Side-chain replacements in a nanobody against a putative pre-16S rRNA nuclease

The target is a putative pre-16S rRNA nuclease from the Bacteroidota/Chlorobiota group, possibly just one domain of it. The site spans its N-terminal segment, a strand with alternating charges and the C-terminal helix.

Target sequence: MNHNKENNNKYPGVRIGSIDYGLKRVGFAVCDEFHITITPKKVFDRNSVNFWNDLLDTFVNERIGLLVVGLPLRLKGENKNILNEVESFIKELKTKSDIEIRKFDESYSTIKSVVTMLEIGTKKRKRAEKGNKDKIAAAIILRDFLQELELL

Starting nanobody: EVQLVESGGGLVQAGGSLRLSCAASGRTFSTYAMGWFRQAPGKERTFVARITASGSSTYYADSVKGRFTISRDNAKNTVYLQMNSLKPEDTAIYYCAADDMDSLIYGFVYWGQGTQVTVSS

The predicted pose of the binder on its target:
């Protein structure tokens, strides 16, 4: 059996964070430096006056070295609007931080099917966890990114 | 569309030092994260070090931590690998590689030809 095809998992010892960007809420997940445990971590209110401070503080506190930002390239309806907002978010983030940023194409992700299954399973508790689906979507983005790296 | 050329390899005694250079040609060197990899005879290519596009962060394989230092000079379009306290197990062809952080194609796509490092005991 082939040992790794040109193994491009080149983030040894790097904690990686991920963003599910939305117009109202921004989901965040993080993995450990060994890329084994993915934690849906936090949801930010995009319209908070503290949004940027809270986001940047979280990157520092979680010690992430790479941020993966999902691109919702196949969103129905307002595809151009949300994509422009994601690109603007990335541009603004680059003015505020030196964190390395990688875009991730969500087009064929299982995010919706997994979030739907979780919503069904949490229906009695969903009112207590505002934004739970947003941080889970961020975790799925991170999982799928790590799987793409491993296959390379 | 970056071309990478490594230099600085050679024969060195165990405990010695060597500095590898990788010259990049192309206009957008500053958008590439850069890495060093090595391939020992009969073995698969393995990761050695990575530096972010800005140069703000570096990452190393456990086997070289504390002995090797990656750095870059964006004005000269060059990345370096300073190798100290060399051991015979560091003997390999060393490759420079580039990962375009603006691309949706993940991983190191551009590679140099490699430079031989031989560490004698």
């Amino acid at each position: 059996m082939n040992h790794n095809k040109e193994n491009n998992n080149k983030y040894p010892g790097v904690r990686i964070g991920s963003i599910d960007y939305g117009l109202k809420r921004v989901g965040f997940a993080v993995c450990d430096e060994f890329h084994i445990t993915i934690t849906p971590k936090k949801v930010f209110d995009r319209n908070s006056v503290n949004f940027w401070n809270d986001l940047l503080d979280t990157f520092v506190n979680e010690r992430i070295g790479l941020l993966v930002v999902g691109l919702p390239l196949r969103l129905k309806g307002e595809n151009k609007n949300i994509l422009n907002e994601v690109e603007s978010f990335i541009k603004e983030l680059k003015t505020k931080s030196d964190i390395e940023i990688r875009k991730f194409d969500e087009s064929y992700s299982t995010i919706k099917s997994v979030v739907t299954m979780l919503e069904i399973g949490t229906k009695k508790r969903k009112r207590a966890e505002k934004g739970n689906k947003d941080k889970i979507a961020a975790a799925i983005i991170l999982r799928d990114f790590l799987q793409e790296l491993e296959l390379l | 569309e970056v071309q990478l050329v490594e230099s600085g390899g050679g024969l060195v005694q165990a405990g010695g030092s060597l500095r590898l250079s990788c010259a990049a040609s192309g206009r957008t060197f500053s958008t590439y994260a850069m890495g060093w990899f090595r391939q020992a005879p009969g073995k698969e290519r393995t990761f050695v070090a990575r530096i972010t596009a800005s140069g703000s962060s570096t990452y190393y394989a456990d086997s070289v931590k504390g002995r090797f230092t990656i750095s870059r000079d964006n004005a000269k379009n060059t990345v370096y690998l300073q190798m100290n306290s060399l051991k015979p197990e560091d003997t390999a062809i060393y490759y420079c590689a580039a990962d375009d952080m603006d691309s949706l194609i993940y991983g190191f796509v551009y590679w140099g030809q490699g430079t031989q490092v031989t560490v004698s005991s």

All structures and binding effects here are model predictions, and experiments might disagree. Numbering runs sequentially along each chain, with no antibody scheme. Residues belong to the nanobody unless marked as the target's. Each mutant is built on and compared with the working design, the best so far.

The first mutant is Leu104→Asp, at a CDR3 residue resting against target Lys103. Predicted affinity falls sharply, and no reliable binding mode emerges. A carboxylate beside lysine sounds attractive, but leucine probably covers the lysine's hydrocarbon stem, which short, charged aspartate does poorly.

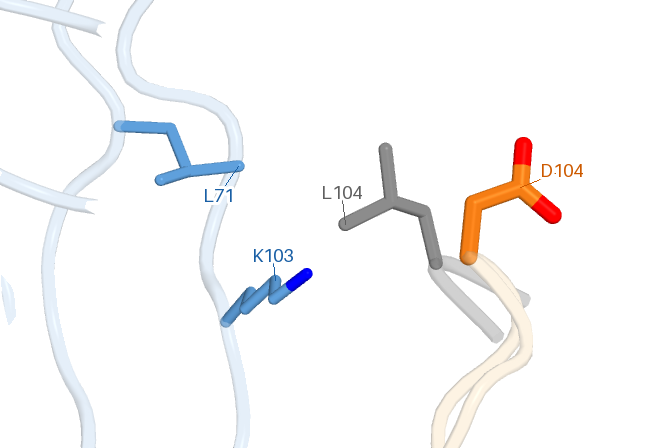
Leu104→Asp overlaid on the earlier pose near target Leu71 and Lys103, with the old side chain gray, the new one orange and target residues blue. Throughout, dashed lines are the polar contacts of just the one model drawn; the text follows the consensus of the predictions, so the two can differ.

Met101→Lys changes a CDR3 side chain lying against target Glu100 and Arg102. The result is a steep fall in predicted affinity, with no dependable pose. Lysine could pair with the glutamate, but it would also bring positive charge close to the arginine.

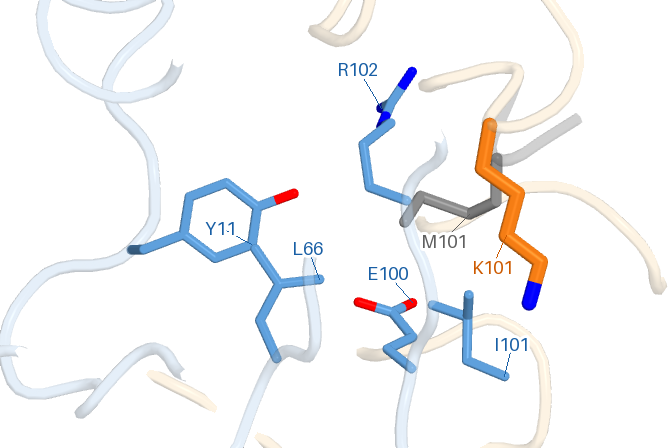
Met101→Lys overlaid on the earlier pose near target Tyr11, Glu100 and Arg102.

Asp99→Ala/Met101→Gly/Tyr106→Gly alters Met101 and two CDR3 neighbours. Asp99 forms a salt bridge with target Arg102, while Tyr106 contacts target Arg102, Phe104, Phe145 and Glu148 and hydrogen bonds to the backbone of target Lys103. Predicted affinity drops heavily and the placement becomes uncertain. Losing so much side-chain surface plus a charge pair is the likely cause.

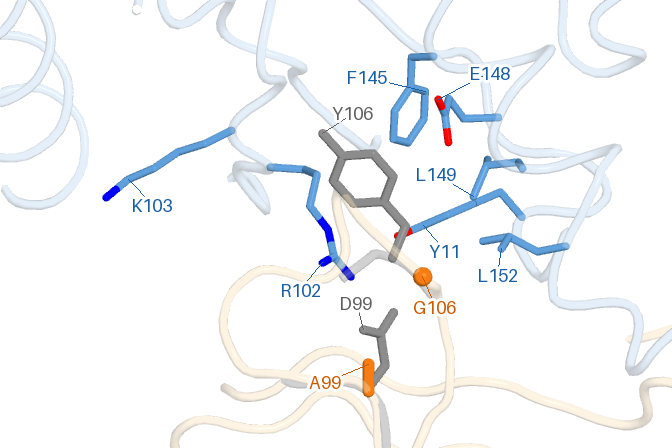
Tyr106→Gly and Asp99→Ala overlaid on the earlier pose near target Arg102, Phe145 and Glu148.

In Tyr59→Met/Asp99→Tyr/Ser103→Tyr, the CDR2 tyrosine touches target Val14, and both CDR3 residues engage target Arg102, Ser103 through its backbone. Predicted affinity falls a long way, leaving no trustworthy complex. Two new rings may crowd the loop, and the salt bridge cannot form, but the effects are inseparable.

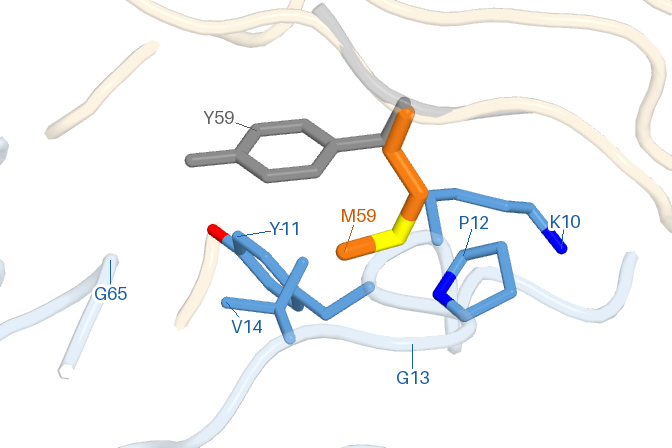
Tyr59→Met overlaid on the earlier pose near target Tyr11, Pro12 and Val14.

Thr52→His/Ala53→His/Met101→Arg involves three neighbours of target Glu100: in CDR2, Thr52 leans on it and the Ala53 backbone hydrogen bonds to it, while Met101 meets it from CDR3. A large fall in predicted affinity follows, without a settled pose. Three bigger side chains may not fit around one glutamate.

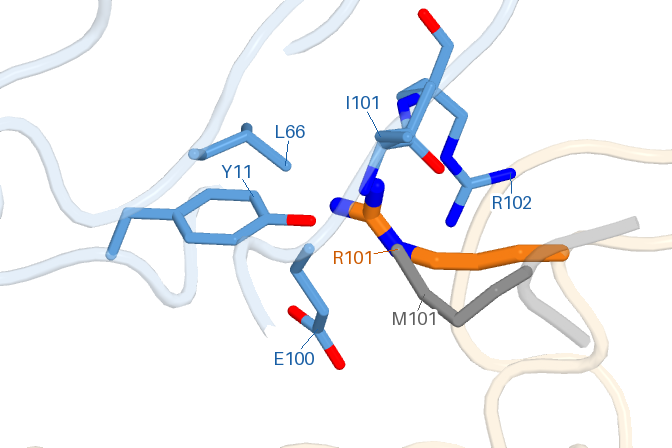
Met101→Arg overlaid on the earlier pose near target Glu100 and Arg102.

Tyr106→His swaps the ring that sits between the target's strand and C-terminal helix. Predicted affinity rises clearly, and this becomes the working design. Histidine keeps the tyrosine's contacts, including the bond to the target Lys103 backbone, and adds a hydrogen bond to target Glu148. A compact ring with two nitrogens seems well suited to this partly aromatic, partly polar spot.

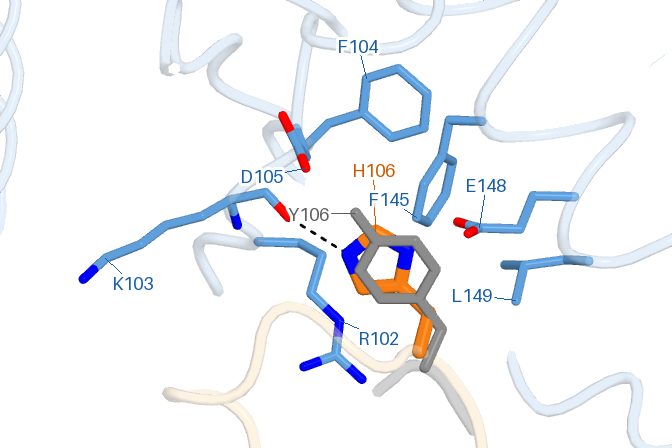
Tyr106→His among target Arg102, Lys103, Phe104, Phe145 and Glu148.

Next comes Tyr59→Leu/Gly107→Ser/Phe108→Leu. Tyr59 touches target Val14, and in CDR3 Gly107 grazes target Arg102 while Phe108 lies against target Lys10. Predicted affinity rises substantially, so all three replacements join His106 in the working design.

Leu59 now contacts target Tyr11 and Pro12 as well as Val14. Ser107 only brushes target Glu148 and Leu149, and Leu108 has no persistent partner. Elsewhere, Ser56 meets target Asp98, and the His106 backbone hydrogen bonds to target Lys10 and Glu148. A better nonpolar fit at 59 and a resettled CDR3 are both plausible, but no replacement can be credited alone.

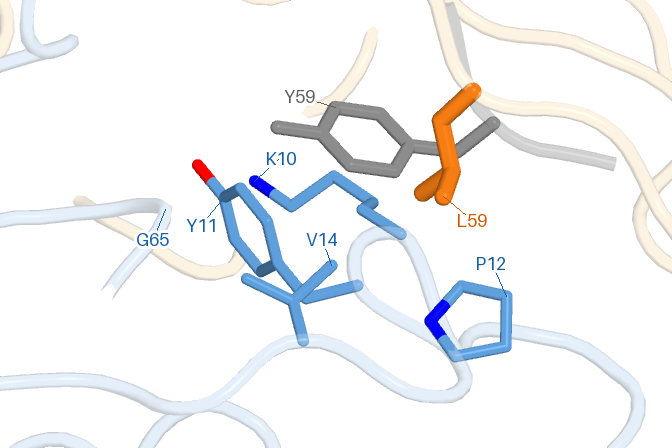
Tyr59→Leu beside target Tyr11, Pro12 and Val14.

Thr52→Lys changes the CDR2 residue leaning on target Glu100. Predicted affinity falls steeply, and the model finds no convincing pose. Despite the complementary charge, lysine may be too long here, especially with Arg50 already paired to that glutamate.

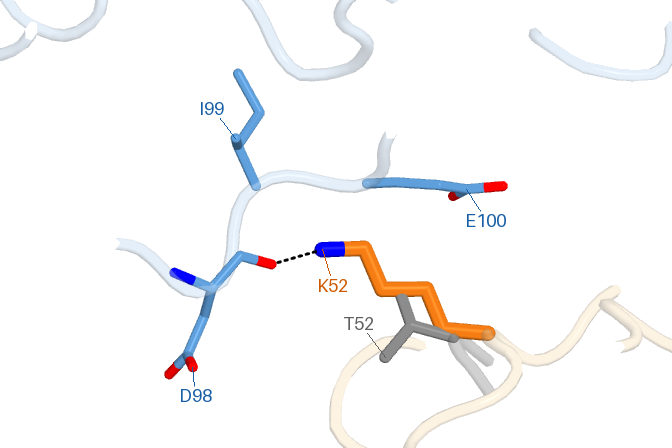
Thr52→Lys near target Asp98, Ile99 and Glu100.

With Met101→Tyr, a ring replaces the flexible chain against target Glu100 and Arg102. Predicted affinity ends up far lower. Tyrosine keeps both contacts and even hydrogen bonds to the glutamate, but Arg50 now sits close to the like-charged target Arg102, and Ser56 loses target Asp98. The rigid ring may shift the interface at a cost the new bond cannot repay.

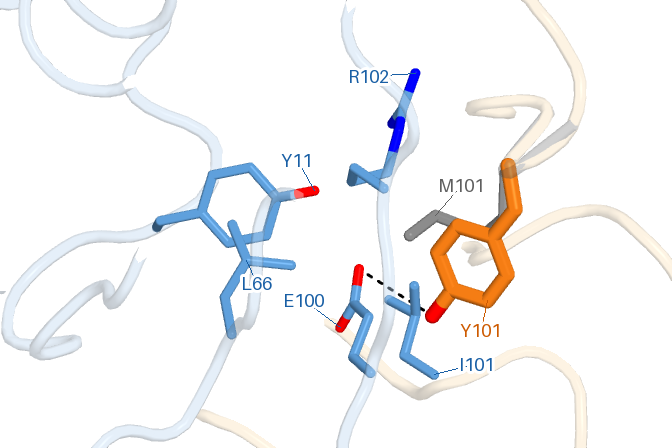
Met101→Tyr among target Tyr11, Leu66, Glu100, Ile101 and Arg102.

Arg50→Gln/Leu59→Val/His106→Val covers three parts of the site. Arg50, in CDR2, lies against and hydrogen bonds to target Tyr11 and forms a salt bridge with target Glu100. Leu59 covers the target's Tyr11, Pro12 and Val14, and His106 bridges its strand and helix. Predicted affinity plunges, with no reliable docking. Each new side chain is shorter, and valine cannot reproduce histidine's side-chain hydrogen bonding.

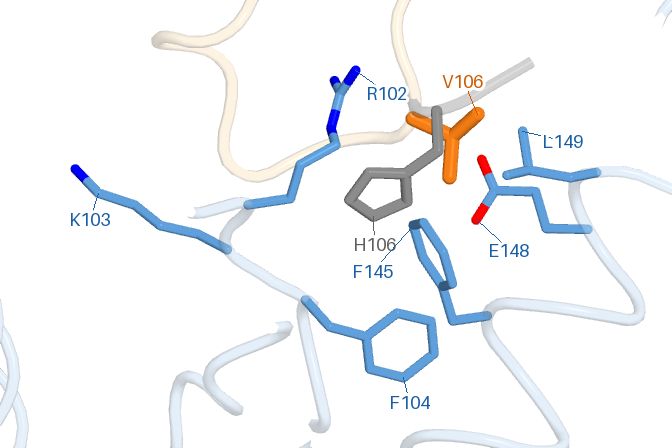
His106→Val overlaid on the earlier pose near target Phe104, Phe145 and Glu148.

Arg50→Gln alone tests the link to target Tyr11 and Glu100. Again predicted affinity falls sharply and the pose is uncertain. Neutral glutamine cannot make the salt bridge and probably lacks the reach. This replacement could account for the previous result, so that mutant says little about either valine.

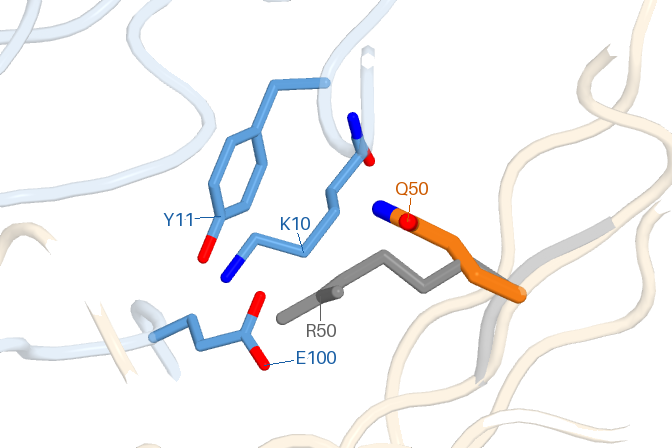
Arg50→Gln overlaid on the earlier pose near target Lys10, Tyr11 and Glu100.

Ser107→Tyr enlarges a residue in only glancing contact with target Glu148 and Leu149. Down goes predicted affinity, by a wide margin, and no credible pose remains. Such light contacts do not explain this, though the ring might crowd the helix or distort CDR3.

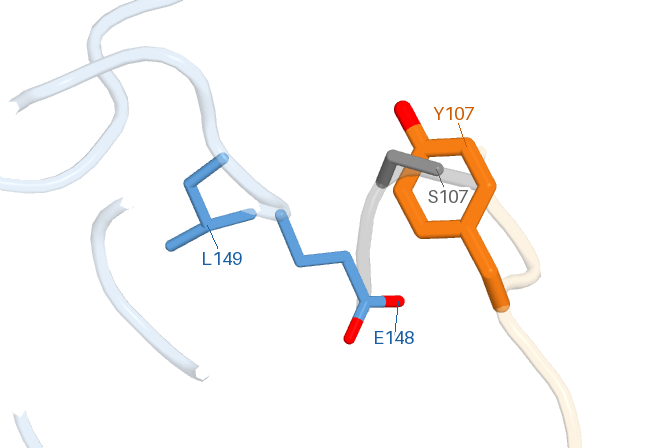
Ser107→Tyr overlaid on the earlier pose near target Glu148 and Leu149.

Leu59→Tyr/Met101→Pro/His106→Tyr restores the starting tyrosines facing target Val14 and Glu148, and replaces the methionine against target Glu100 and Arg102. Predicted affinity falls greatly, with no well-defined complex. The starting design docks with both tyrosines, so suspicion rests on proline, which restricts the backbone, but it is not tested separately.

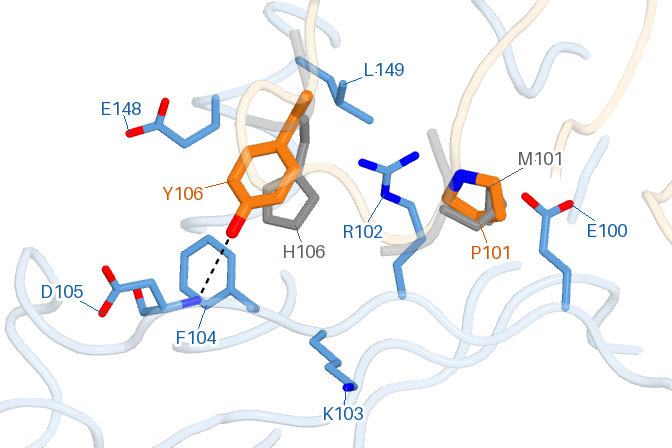
His106→Tyr and Met101→Pro near target Glu100, Arg102 and Glu148.

Met101→Gly removes only the side chain meeting target Glu100 and Arg102. The fall in predicted affinity is large, and the nanobody has no clear placement. Taken with lysine and tyrosine, this suggests that the position needs filling by something both uncharged and flexible.

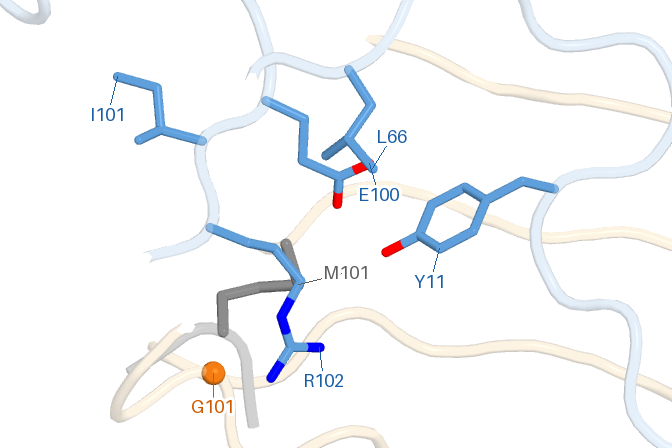
Met101→Gly overlaid on the earlier pose near target Leu66, Glu100 and Arg102.

For Ala33→Val/Asp99→Ile/Met101→Asn, Ala33 in CDR1 skims target Glu100, Asp99 now pairs with both target Lys10 and Arg102, and Met101 sits as before. Predicted affinity falls far below the working design's, without a dependable pose. Isoleucine cannot balance those positive charges and asparagine is shorter and more polar than methionine, so either might be responsible; valine's share is unknown.

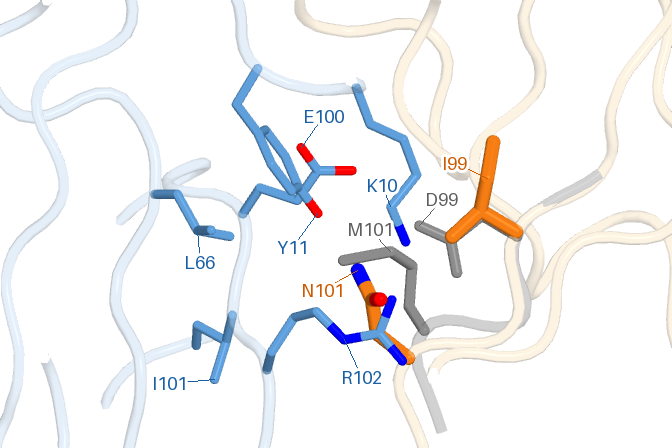
Met101→Asn and Asp99→Ile overlaid on the earlier pose near target Lys10, Glu100 and Arg102.

Arg50→Lys keeps the charge at the position contacting target Tyr11 and Glu100. Predicted affinity drops steeply, with no reliable binding mode. Since glutamine fares poorly too, arginine's long reach and flat guanidinium group are probably what let it engage both partners.

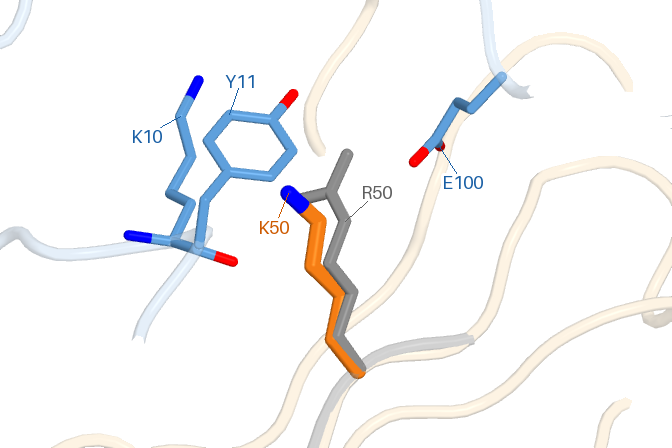
Arg50→Lys overlaid on the earlier pose near target Lys10, Tyr11 and Glu100.

The best design overall carries Tyr59→Leu/Tyr106→His/Gly107→Ser/Phe108→Leu. Its predicted affinity is far above the start's, although confidence in the modelled interface is only moderate.

Final nanobody: EVQLVESGGGLVQAGGSLRLSCAASGRTFSTYAMGWFRQAPGKERTFVARITASGSSTLYADSVKGRFTISRDNAKNTVYLQMNSLKPEDTAIYYCAADDMDSLIHSLVYWGQGTQVTVSS

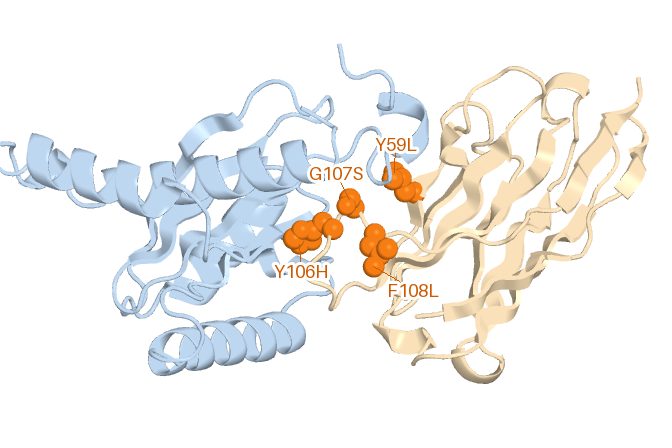
The final complex, with the target pale blue, the nanobody pale orange and side chains differing from the start as orange spheres.

For this target, the predictions favor arginine at 50 spanning target Tyr11 and Glu100, methionine at 101 against target Glu100 and Arg102, and histidine at 106 between strand and helix. They also favor leucine at 104 beside target Leu71 and Lys103, and small residues at 52 and 107. Leucine at 59 over the target's N-terminal loop and aspartate at 99 between target Lys10 and Arg102 look suitable, though neither is changed in isolation. They argue against adding a charge merely because its opposite is nearby, against new rings at 101 or 107, and against shortening Arg50 or stripping Met101.